The target, a bacterial DUF4325 domain-containing protein: MSTLEVKITDIVGSPSCINPEDGEKVFQVIAEALRAEKSVTIFLGGIEDLTSRFLNSAIGQLYGEFSEEKLKAKLRVTKANQDDLALLKRVVERAKEYFKNPVPFEQASREVLGDFDA

The starting binder, a nanobody (VHH): DVQLVESGGGVVQPGGSLRLSCVASGYVSKLNVWGWYRQAPGKEREKVAHIKRSDSTGYADSAKGRFTISRDESKNTVYLQMNSLRPEDTAAYYCRAEDFVEETFYWGQGTLVTVSS

The predicted pose of the binder on its target:
């Protein structure tokens, strides 16, 4: 029944949505609402700078806590320009893939054990 | 930064049980996924189980039905309950945690589990 409306720039306090620390603030607002079974509408208007690091923090992390089904039903995005929407879609796709099967790749295992060419 | 410390390993007879613990310290609020891995002598390190912030879990086939991963957020601790242990479970067990946003990860130093009569 209730819907929370979230303007990203209001939470961040700036049109520059770049760093993951600011993304974390946005994530916490959205996550708290979703835990309380509210729907959330995110307004991306007024953003001058937007990065994947910010969006991974603010939005991508949600796919590690909530099911894709719940997010599809309860999370909406509006007022994104074409470039920002494209970036968000890439972030969401990466997040879905990662959280579906968070298994370390061989490169990570080699980094821990060392990959010796000497 | 983040540090992981495992404990609870030891020597146990076949059919026995052990509970491993992994305590995380430092900037732990950024972690999204935790896991247990193991490496037996002469073998590659392999995933045993993982748990997400949602408490959703996944298990390797060798662990299903015998091992349970869980976490206690208030203690920043991840557990691996190992039941019906077999000699082939003998390995060093490692805790791993992942930071999705920065695409980084952390390992503990490991805890040794030996299953033998």
């Amino acid at each position: 029944m209730s819907t929370l409306e979230v303007k990203i720039t209001d939470i961040v306090g700036s049109p520059s949505c770049i760093n993951p620390e600011d993304g974390e603030k946005v994530f916490q607002v959205i996550a708290e609402a979703l835990r309380a079974e509210k729907s959330v509408t995110i307004f991306l208007g007024g953003i001058e700078d937007l990065t994947s690091r910010f969006l991974n923090s603010a939005i991508g992390q949600l796919y590690g806590e909530f099911s894709e089904e719940k997010l599809k039903a309860k999370l909406r995005v509006t007022k994104a320009n074409q470039d920002d929407l494209a970036l968000l879609k890439r972030v969401v796709e990466r997040a879905k893939e990662y959280f579906k099967n968070p298994v370390p790749f061989e490169q990570a295992s080699r980094e821990v054990l060392g990959d010796f060419d000497a | 930064d983040v540090q992981l410390v495992e404990s609870g390993g030891g020597v146990v007879q076949p059919g026995g049980s052990l509970r491993l613990s992994c305590v995380a310290s430092g900037y732990v609020s950024k972690l999204n996924v935790w896991g247990w891995y193991r490496q037996a002598p002469g073998k590659e390190r392999e995933k045993v189980a993982h748990i997400k912030r949602s408490d959703s879990t996944g298990y390797a086939d060798s662990a299903k039905g015998r091992f349970t991963i869980s976490r206690d957020e208030s203690k920043n601790t991840v557990y691996l309950q190992m039941n019906s242990l077999r000699p082939e479970d003998t390995a060093a067990y490692y805790c791993r945690a992942e930071d999705f946003v920065e695409e980084t990860f952390y390992w503990g130093q490991g805890t040794l589990v030996t299953v033998s009569s």

Residues are numbered sequentially along each chain, not by an antibody scheme. All structures and binding effects here were computed, and none was measured.

The site was largely helical. The binder's CDR3 lay across target Asn56 to Gln61 and Arg94 to Phe99, making salt bridges to target Arg53 and Arg94. CDR1 reached target Gln61, Tyr98 and Phe99, while CDR2 and the framework met the loop carrying target Pro102 and Pro104. Each variant was built on the best design so far, the incumbent, and compared with it.

## F100D

Binder Phe100 packed against target Asn56, Gly60, Arg94, Ala95, Tyr98 and Phe99. The F100D variant was predicted to lose a great deal of affinity. No reliable pose emerged, probably because a small carboxylate could neither fill this largely nonpolar pocket nor tolerate burial there.

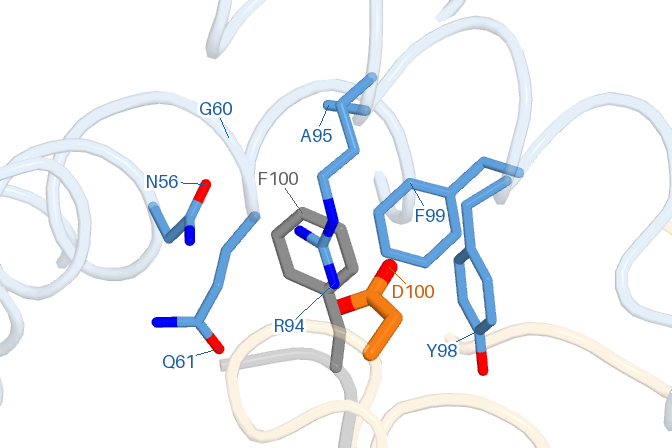
F100D laid onto the earlier pose by target Ala95, Tyr98 and Phe99, with the old side chain gray, the new one orange and target residues blue. Dashes in these pictures mark polar contacts in a single prediction; the discussion ignores those that don't recur across predictions.

## E98D/F100Y/E103P

Binder Glu98 hydrogen-bonded to target Tyr98, Phe100 filled the pocket, and Glu103 paired with target Arg94. Predicted binding came out level with the incumbent. Asp98 kept the hydrogen bond, Tyr100 stayed in the pocket and bonded to the backbone of target Ala95, and Pro103 traded the salt bridge for packing on target Phe105. Gains and losses may have cancelled.

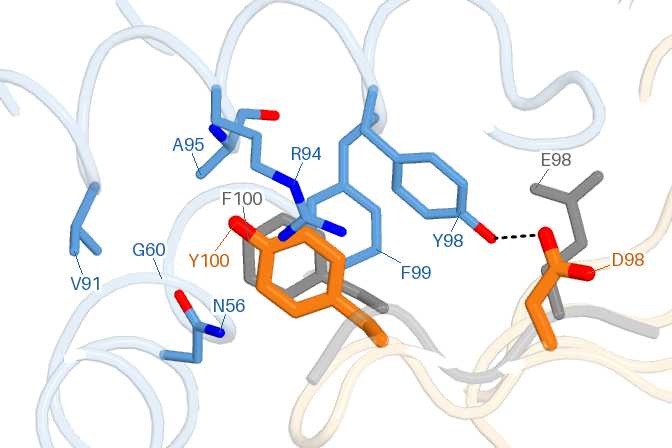
F100Y and E98D beside target Ala95, Tyr98 and Phe99.

## E103G

This change removed the binder side chain that packed and paired with target Arg94. The modelled interface was about as good as the incumbent's. Gly103 made no lasting contact, and the pose shifted, losing packing on target Pro102 and Pro104 but adding a hydrogen bond from binder Glu44 to target Ser109. The salt bridge seemed dispensable.

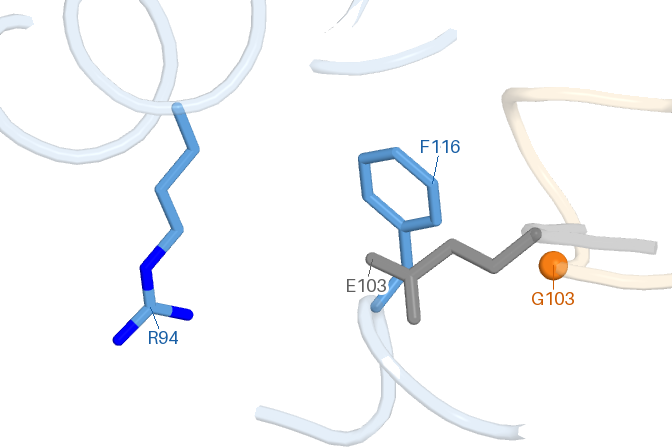
E103G with target Arg94 and Phe116.

## F100S

Serine replaced the binder ring lying against target Ala95, Tyr98 and Phe99. In the prediction, this variant performed far worse than the incumbent and had no dependable pose. Since serine is neutral, lost bulk probably mattered even without a buried charge.

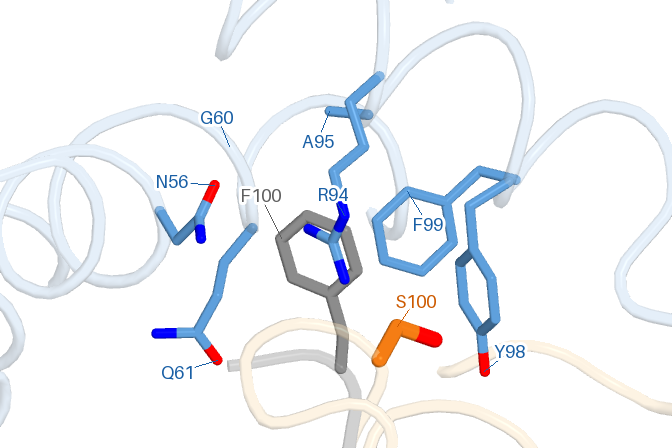
F100S laid onto the earlier pose near target Gly60, Tyr98 and Phe99.

## R96F

Binder Arg96, at the base of CDR3, rested on target Pro104. Given R96F, the variant was expected to fall far short of the incumbent. Its placement was uncertain. A rigid ring may have fitted poorly where a flexible chain had lain, or disturbed the loop's footing.

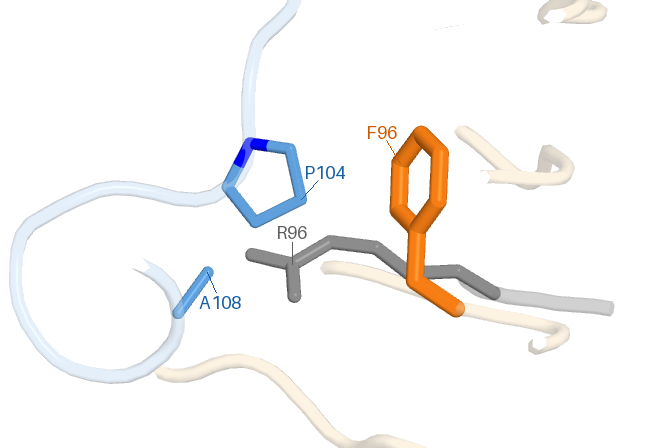
R96F with target Pro104 and Ala108.

## F105I

Binder Phe105 only grazed target Ala108. The model suggested that F105I severely hindered recognition, leaving no convincing pose. So slight a contact did not explain the loss, though a β-branched residue might have altered the shape of CDR3.

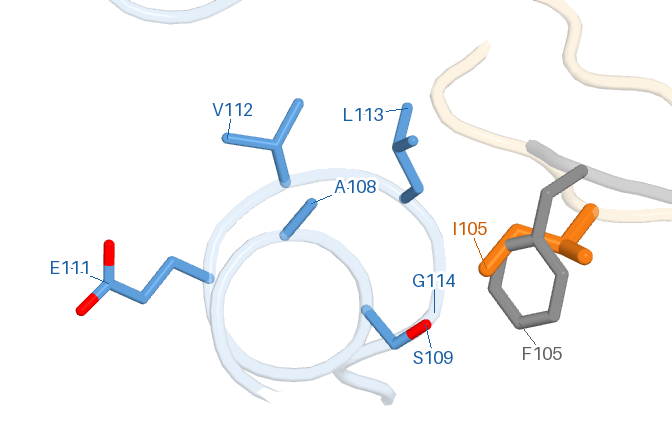
F105I near target Ala108, Ser109 and Val112.

## V101Y

Binder Val101 nestled among target Pro20, Asn56, Ser57 and Gln61. The V101Y variant suffered a large drop in predicted affinity. No pose could be trusted, and tyrosine was probably too big for a niche that suited valine.

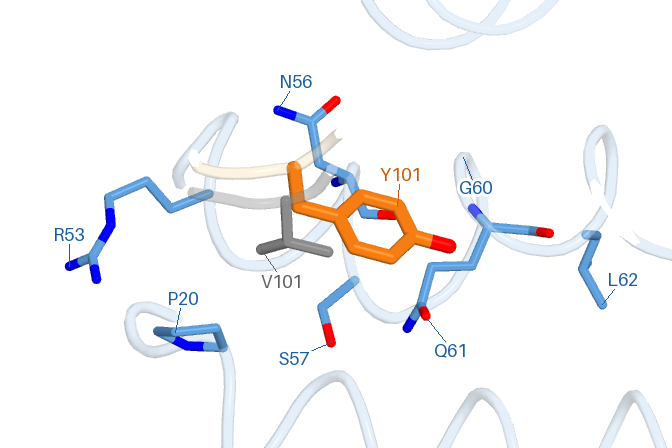
V101Y laid onto the earlier pose among target Pro20, Asn56, Ser57 and Gln61.

## E103Y

Tyrosine took the place of binder Glu103, the partner of target Arg94. The computed result was a loss relative to the incumbent, without a settled pose. Glycine had been tolerated here, so the added bulk was a likelier cause than the missing charge.

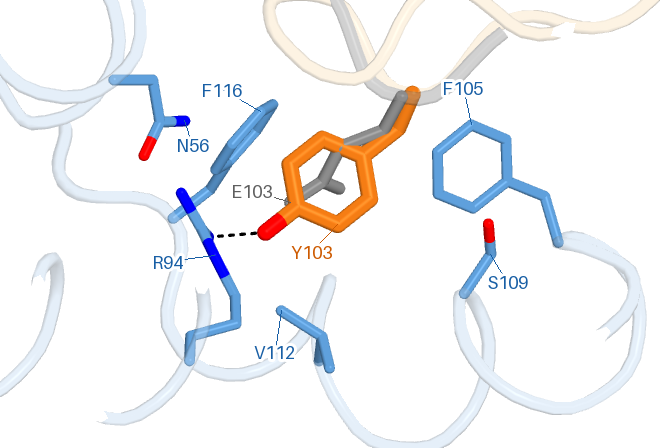
E103Y with target Arg94, Phe105 and Val112.

## E98S

Binder Glu98 made its hydrogen bond to target Tyr98. With E98S, the predicted interface was much poorer than the incumbent's, and no firm pose was found. Serine may have been too short, or too weak an acceptor, to hold the tyrosine hydroxyl.

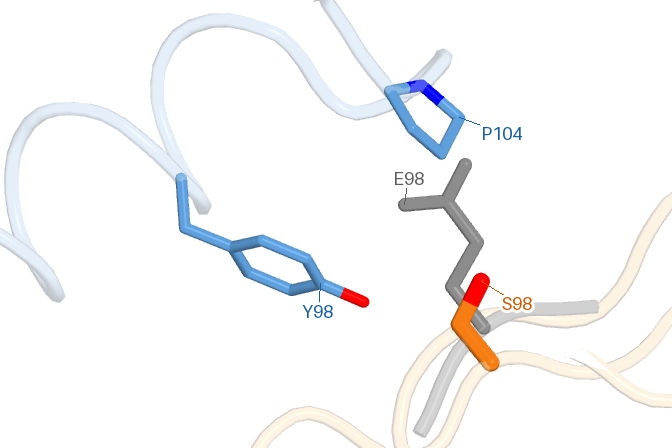
E98S beside target Tyr98 and Pro104.

## E98D

Here the binder's acid facing target Tyr98 was shortened, with no other change. The variant performed better in the model and became the incumbent. Asp98 kept the hydrogen bond and also packed on the tyrosine. Binder Val101 gained a backbone hydrogen bond to target Asn56, although CDR1 lost its packing on target Phe99 and binder Ser54 its bond to target Gly64. The shorter carboxylate plausibly seated CDR3 more snugly.

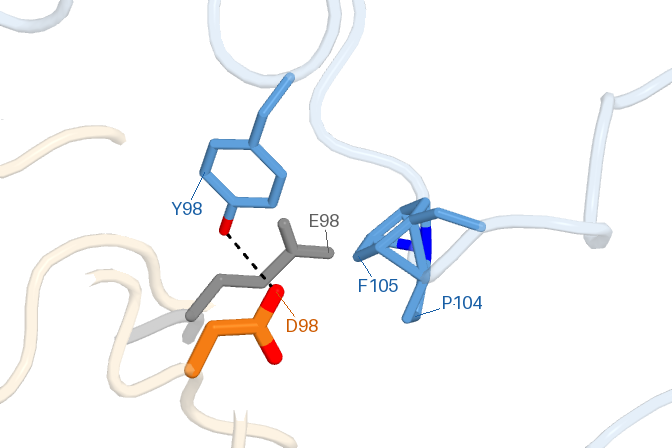
E98D with target Tyr98, Pro104 and Phe105.

## T104F

Binder Thr104 had no persistent contact with the target. Given T104F, the variant was expected to match the incumbent. The ring found no steady partner either, which suggested that this position faced away from the interface.

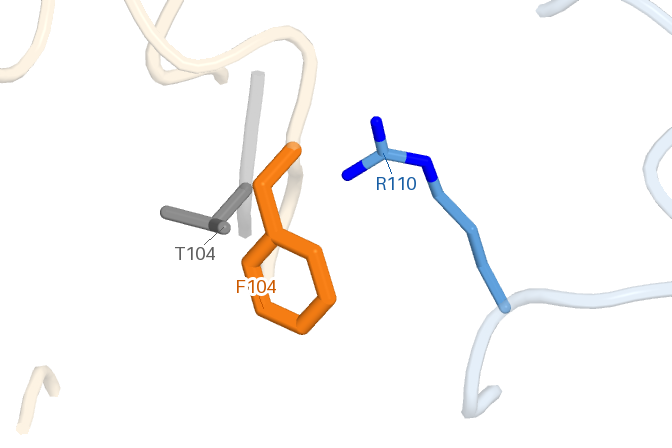
T104F with target Arg110.

## F105D

In the incumbent, binder Phe105 had no stable hold on the target. The model suggested that F105D greatly enhanced recognition, and it was carried forward. The pose shifted, CDR1 regained target Phe99, and Asp105 packed on target Pro104 and Phe105 while hydrogen-bonding to the backbone of target Phe105 and Glu106.

Those two residues begin a helix, where backbone NH groups lack partners and welcome a carboxylate. The aspartate probably capped that helix, outweighing the nearby negative charge of target Glu106.

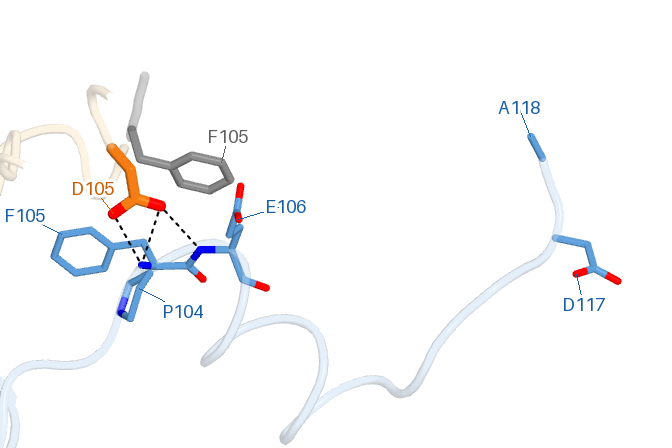
F105D beside target Pro104, Phe105 and Glu106.

## D99T/F100Y/T104R

Binder Asp99 and Thr104 just brushed target Phe105, while Phe100 occupied the pocket. The variant kept about the same predicted affinity. Thr99 and Arg104 stayed marginal, and Tyr100 held the pocket. Binder Arg53 gained a salt bridge to target Glu65, but binder Glu102 lost its own to target Arg53, perhaps an even exchange.

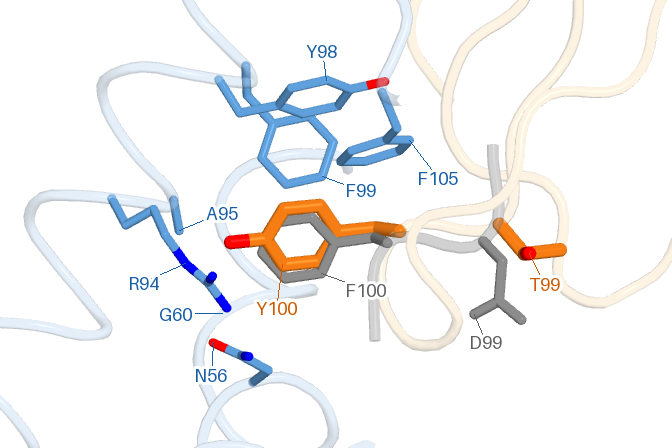
F100Y and D99T with target Tyr98, Phe99 and Phe105.

## D105E

Binder Asp105 bonded to the backbone of target Phe105 and Glu106. Lengthening it to glutamate brought a large loss in computed binding. Glu105 kept the packing and the bond to target Phe105 but not the bond to Glu106, and binder Arg96 and Ser54 also lost hydrogen bonds. The cap apparently depended on reach as well as charge.

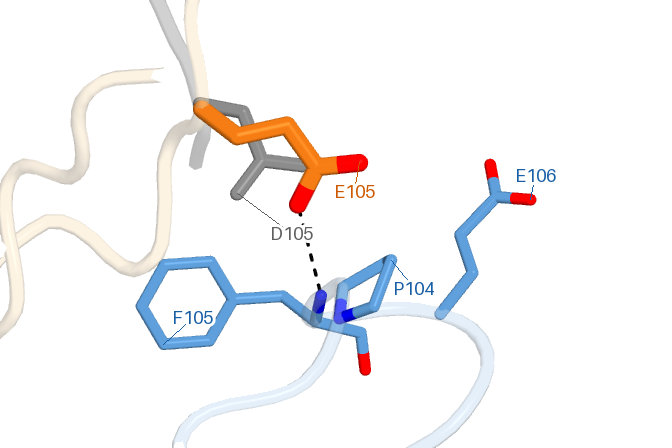
D105E at target Pro104, Phe105 and Glu106.

## D105Y

Tyrosine replaced the same binder aspartate at the start of the target helix. The modelled interface was worse than the incumbent's. Tyr105 packed on target Phe105 but made neither backbone bond, and ring packing apparently could not replace the cap. The contacts did not show why glutamate had cost more.

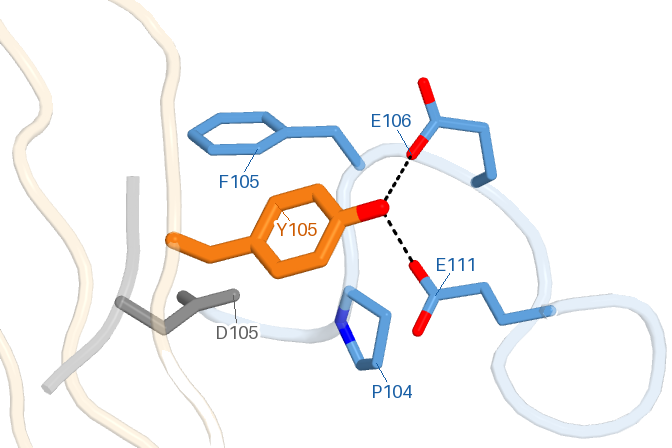
D105Y with target Pro104, Phe105 and Glu106.

## K52V/R53K/F100Y

Binder Lys52 packed on target Phe99 and bonded to its backbone, binder Arg53 skimmed target Gly64 and Glu65, and Phe100 sat in the pocket. This variant was predicted to outperform the incumbent, and replaced it. Val52 made only glancing contact, Lys53 formed a backbone hydrogen bond with target Gly64 and packed on Glu65, and Tyr100 kept most of the pocket contacts. CDR2 may have settled more favorably, but no single change could be credited.

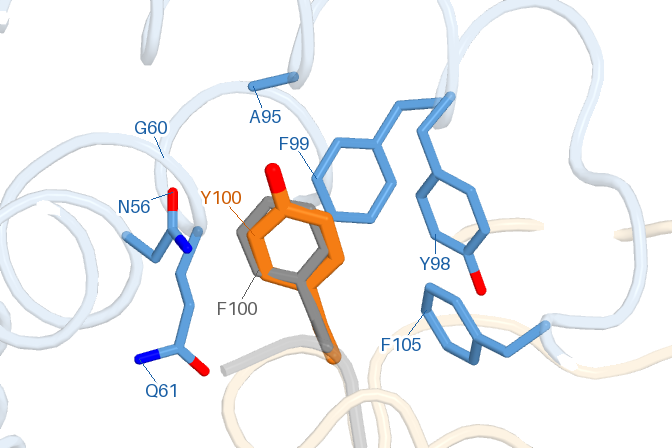
F100Y among target Asn56, Gly60, Ala95, Tyr98 and Phe99.

## H50M/S54H/Y100Q

Binder His50 lay on target Pro102, Ser54 met target Gly64 and Glu65, and Tyr100 filled the pocket. Given these changes, the variant was expected to fall well below the incumbent. It had no credible pose. Losing the ring at 100 fitted the earlier pattern, though either CDR2 change could have contributed.

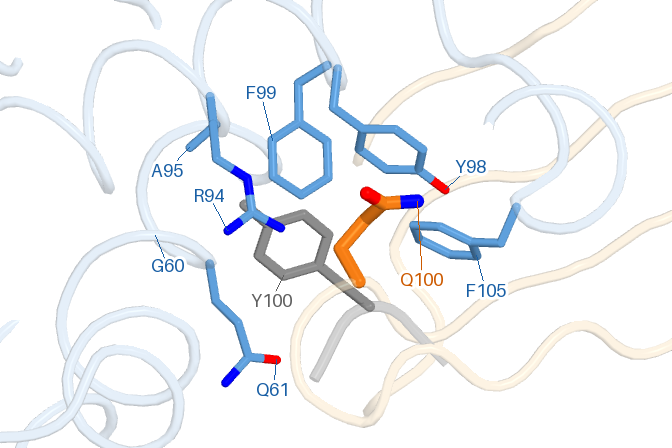
Y100Q laid onto the earlier pose by target Ala95, Tyr98 and Phe99.

## S54N

Binder Ser54 shared a backbone hydrogen bond with target Gly64 and packed on Glu65. The model suggested that S54N left recognition essentially unchanged. Asn54 added bonds to the backbone of target Tyr63 and Phe66, but binder Asn32 lost its bond to target Gln61, and Lys53 its bond to target Gly64. These probably offset one another.

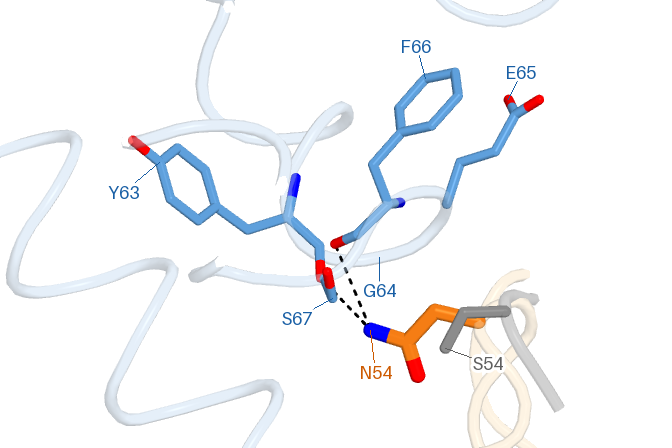
S54N beside target Tyr63, Gly64, Glu65 and Phe66.

## K53R

Binder Lys53 bonded through its backbone to target Gly64 and packed on Glu65. The K53R variant kept its predicted affinity. Arg53 retained only the packing, while binder Arg45 gained a salt bridge to target Glu106. This reversal suggested that R53K had contributed little to the earlier gain.

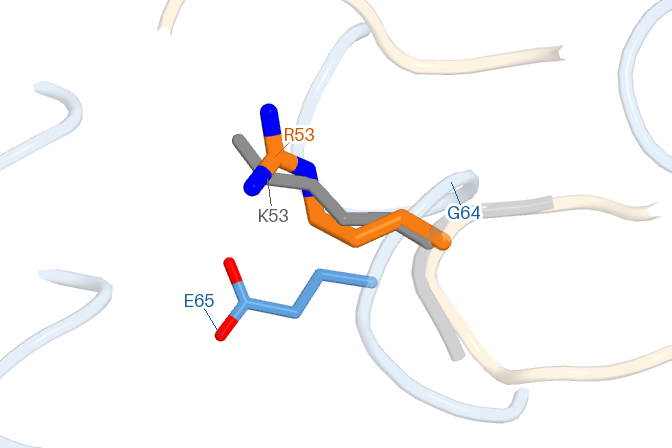
K53R with target Gly64 and Glu65.

## The final design

The best design carried K52V/R53K/E98D/F100Y/F105D. It had a confidently modelled interface and was predicted to bind far better than the starting nanobody.

Its sequence: DVQLVESGGGVVQPGGSLRLSCVASGYVSKLNVWGWYRQAPGKEREKVAHIVKSDSTGYADSAKGRFTISRDESKNTVYLQMNSLRPEDTAAYYCRADDYVEETDYWGQGTLVTVSS

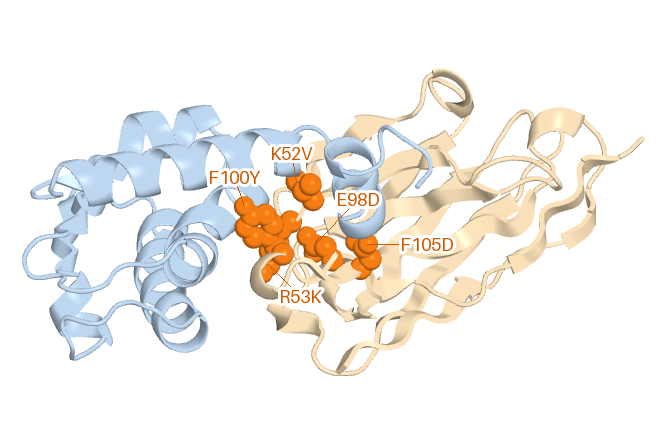
The final complex, with the target pale blue, the binder pale orange and the side chains that differ from the start as orange spheres.

## What the target wanted

The predictions favored an aromatic ring, phenylalanine or tyrosine, at binder position 100, in the pocket formed by target Gly60, Ala95, Tyr98 and Phe99. They favored aspartate at binder 98 to hold target Tyr98, and aspartate at binder 105 to meet the backbone of target Phe105 and Glu106. At both positions the short acid beat the long one. Binder Val101 and Arg96 were best left alone, though each was tested against only one aromatic replacement.

Binder positions 53, 54 and 104 accepted some variation, and the salt bridge from 103 appeared optional. The predictions argued against small polar residues at 100, serine at 98, and bulky rings at 96, 101 or 103. At 105, glutamate, tyrosine and isoleucine were all disfavored.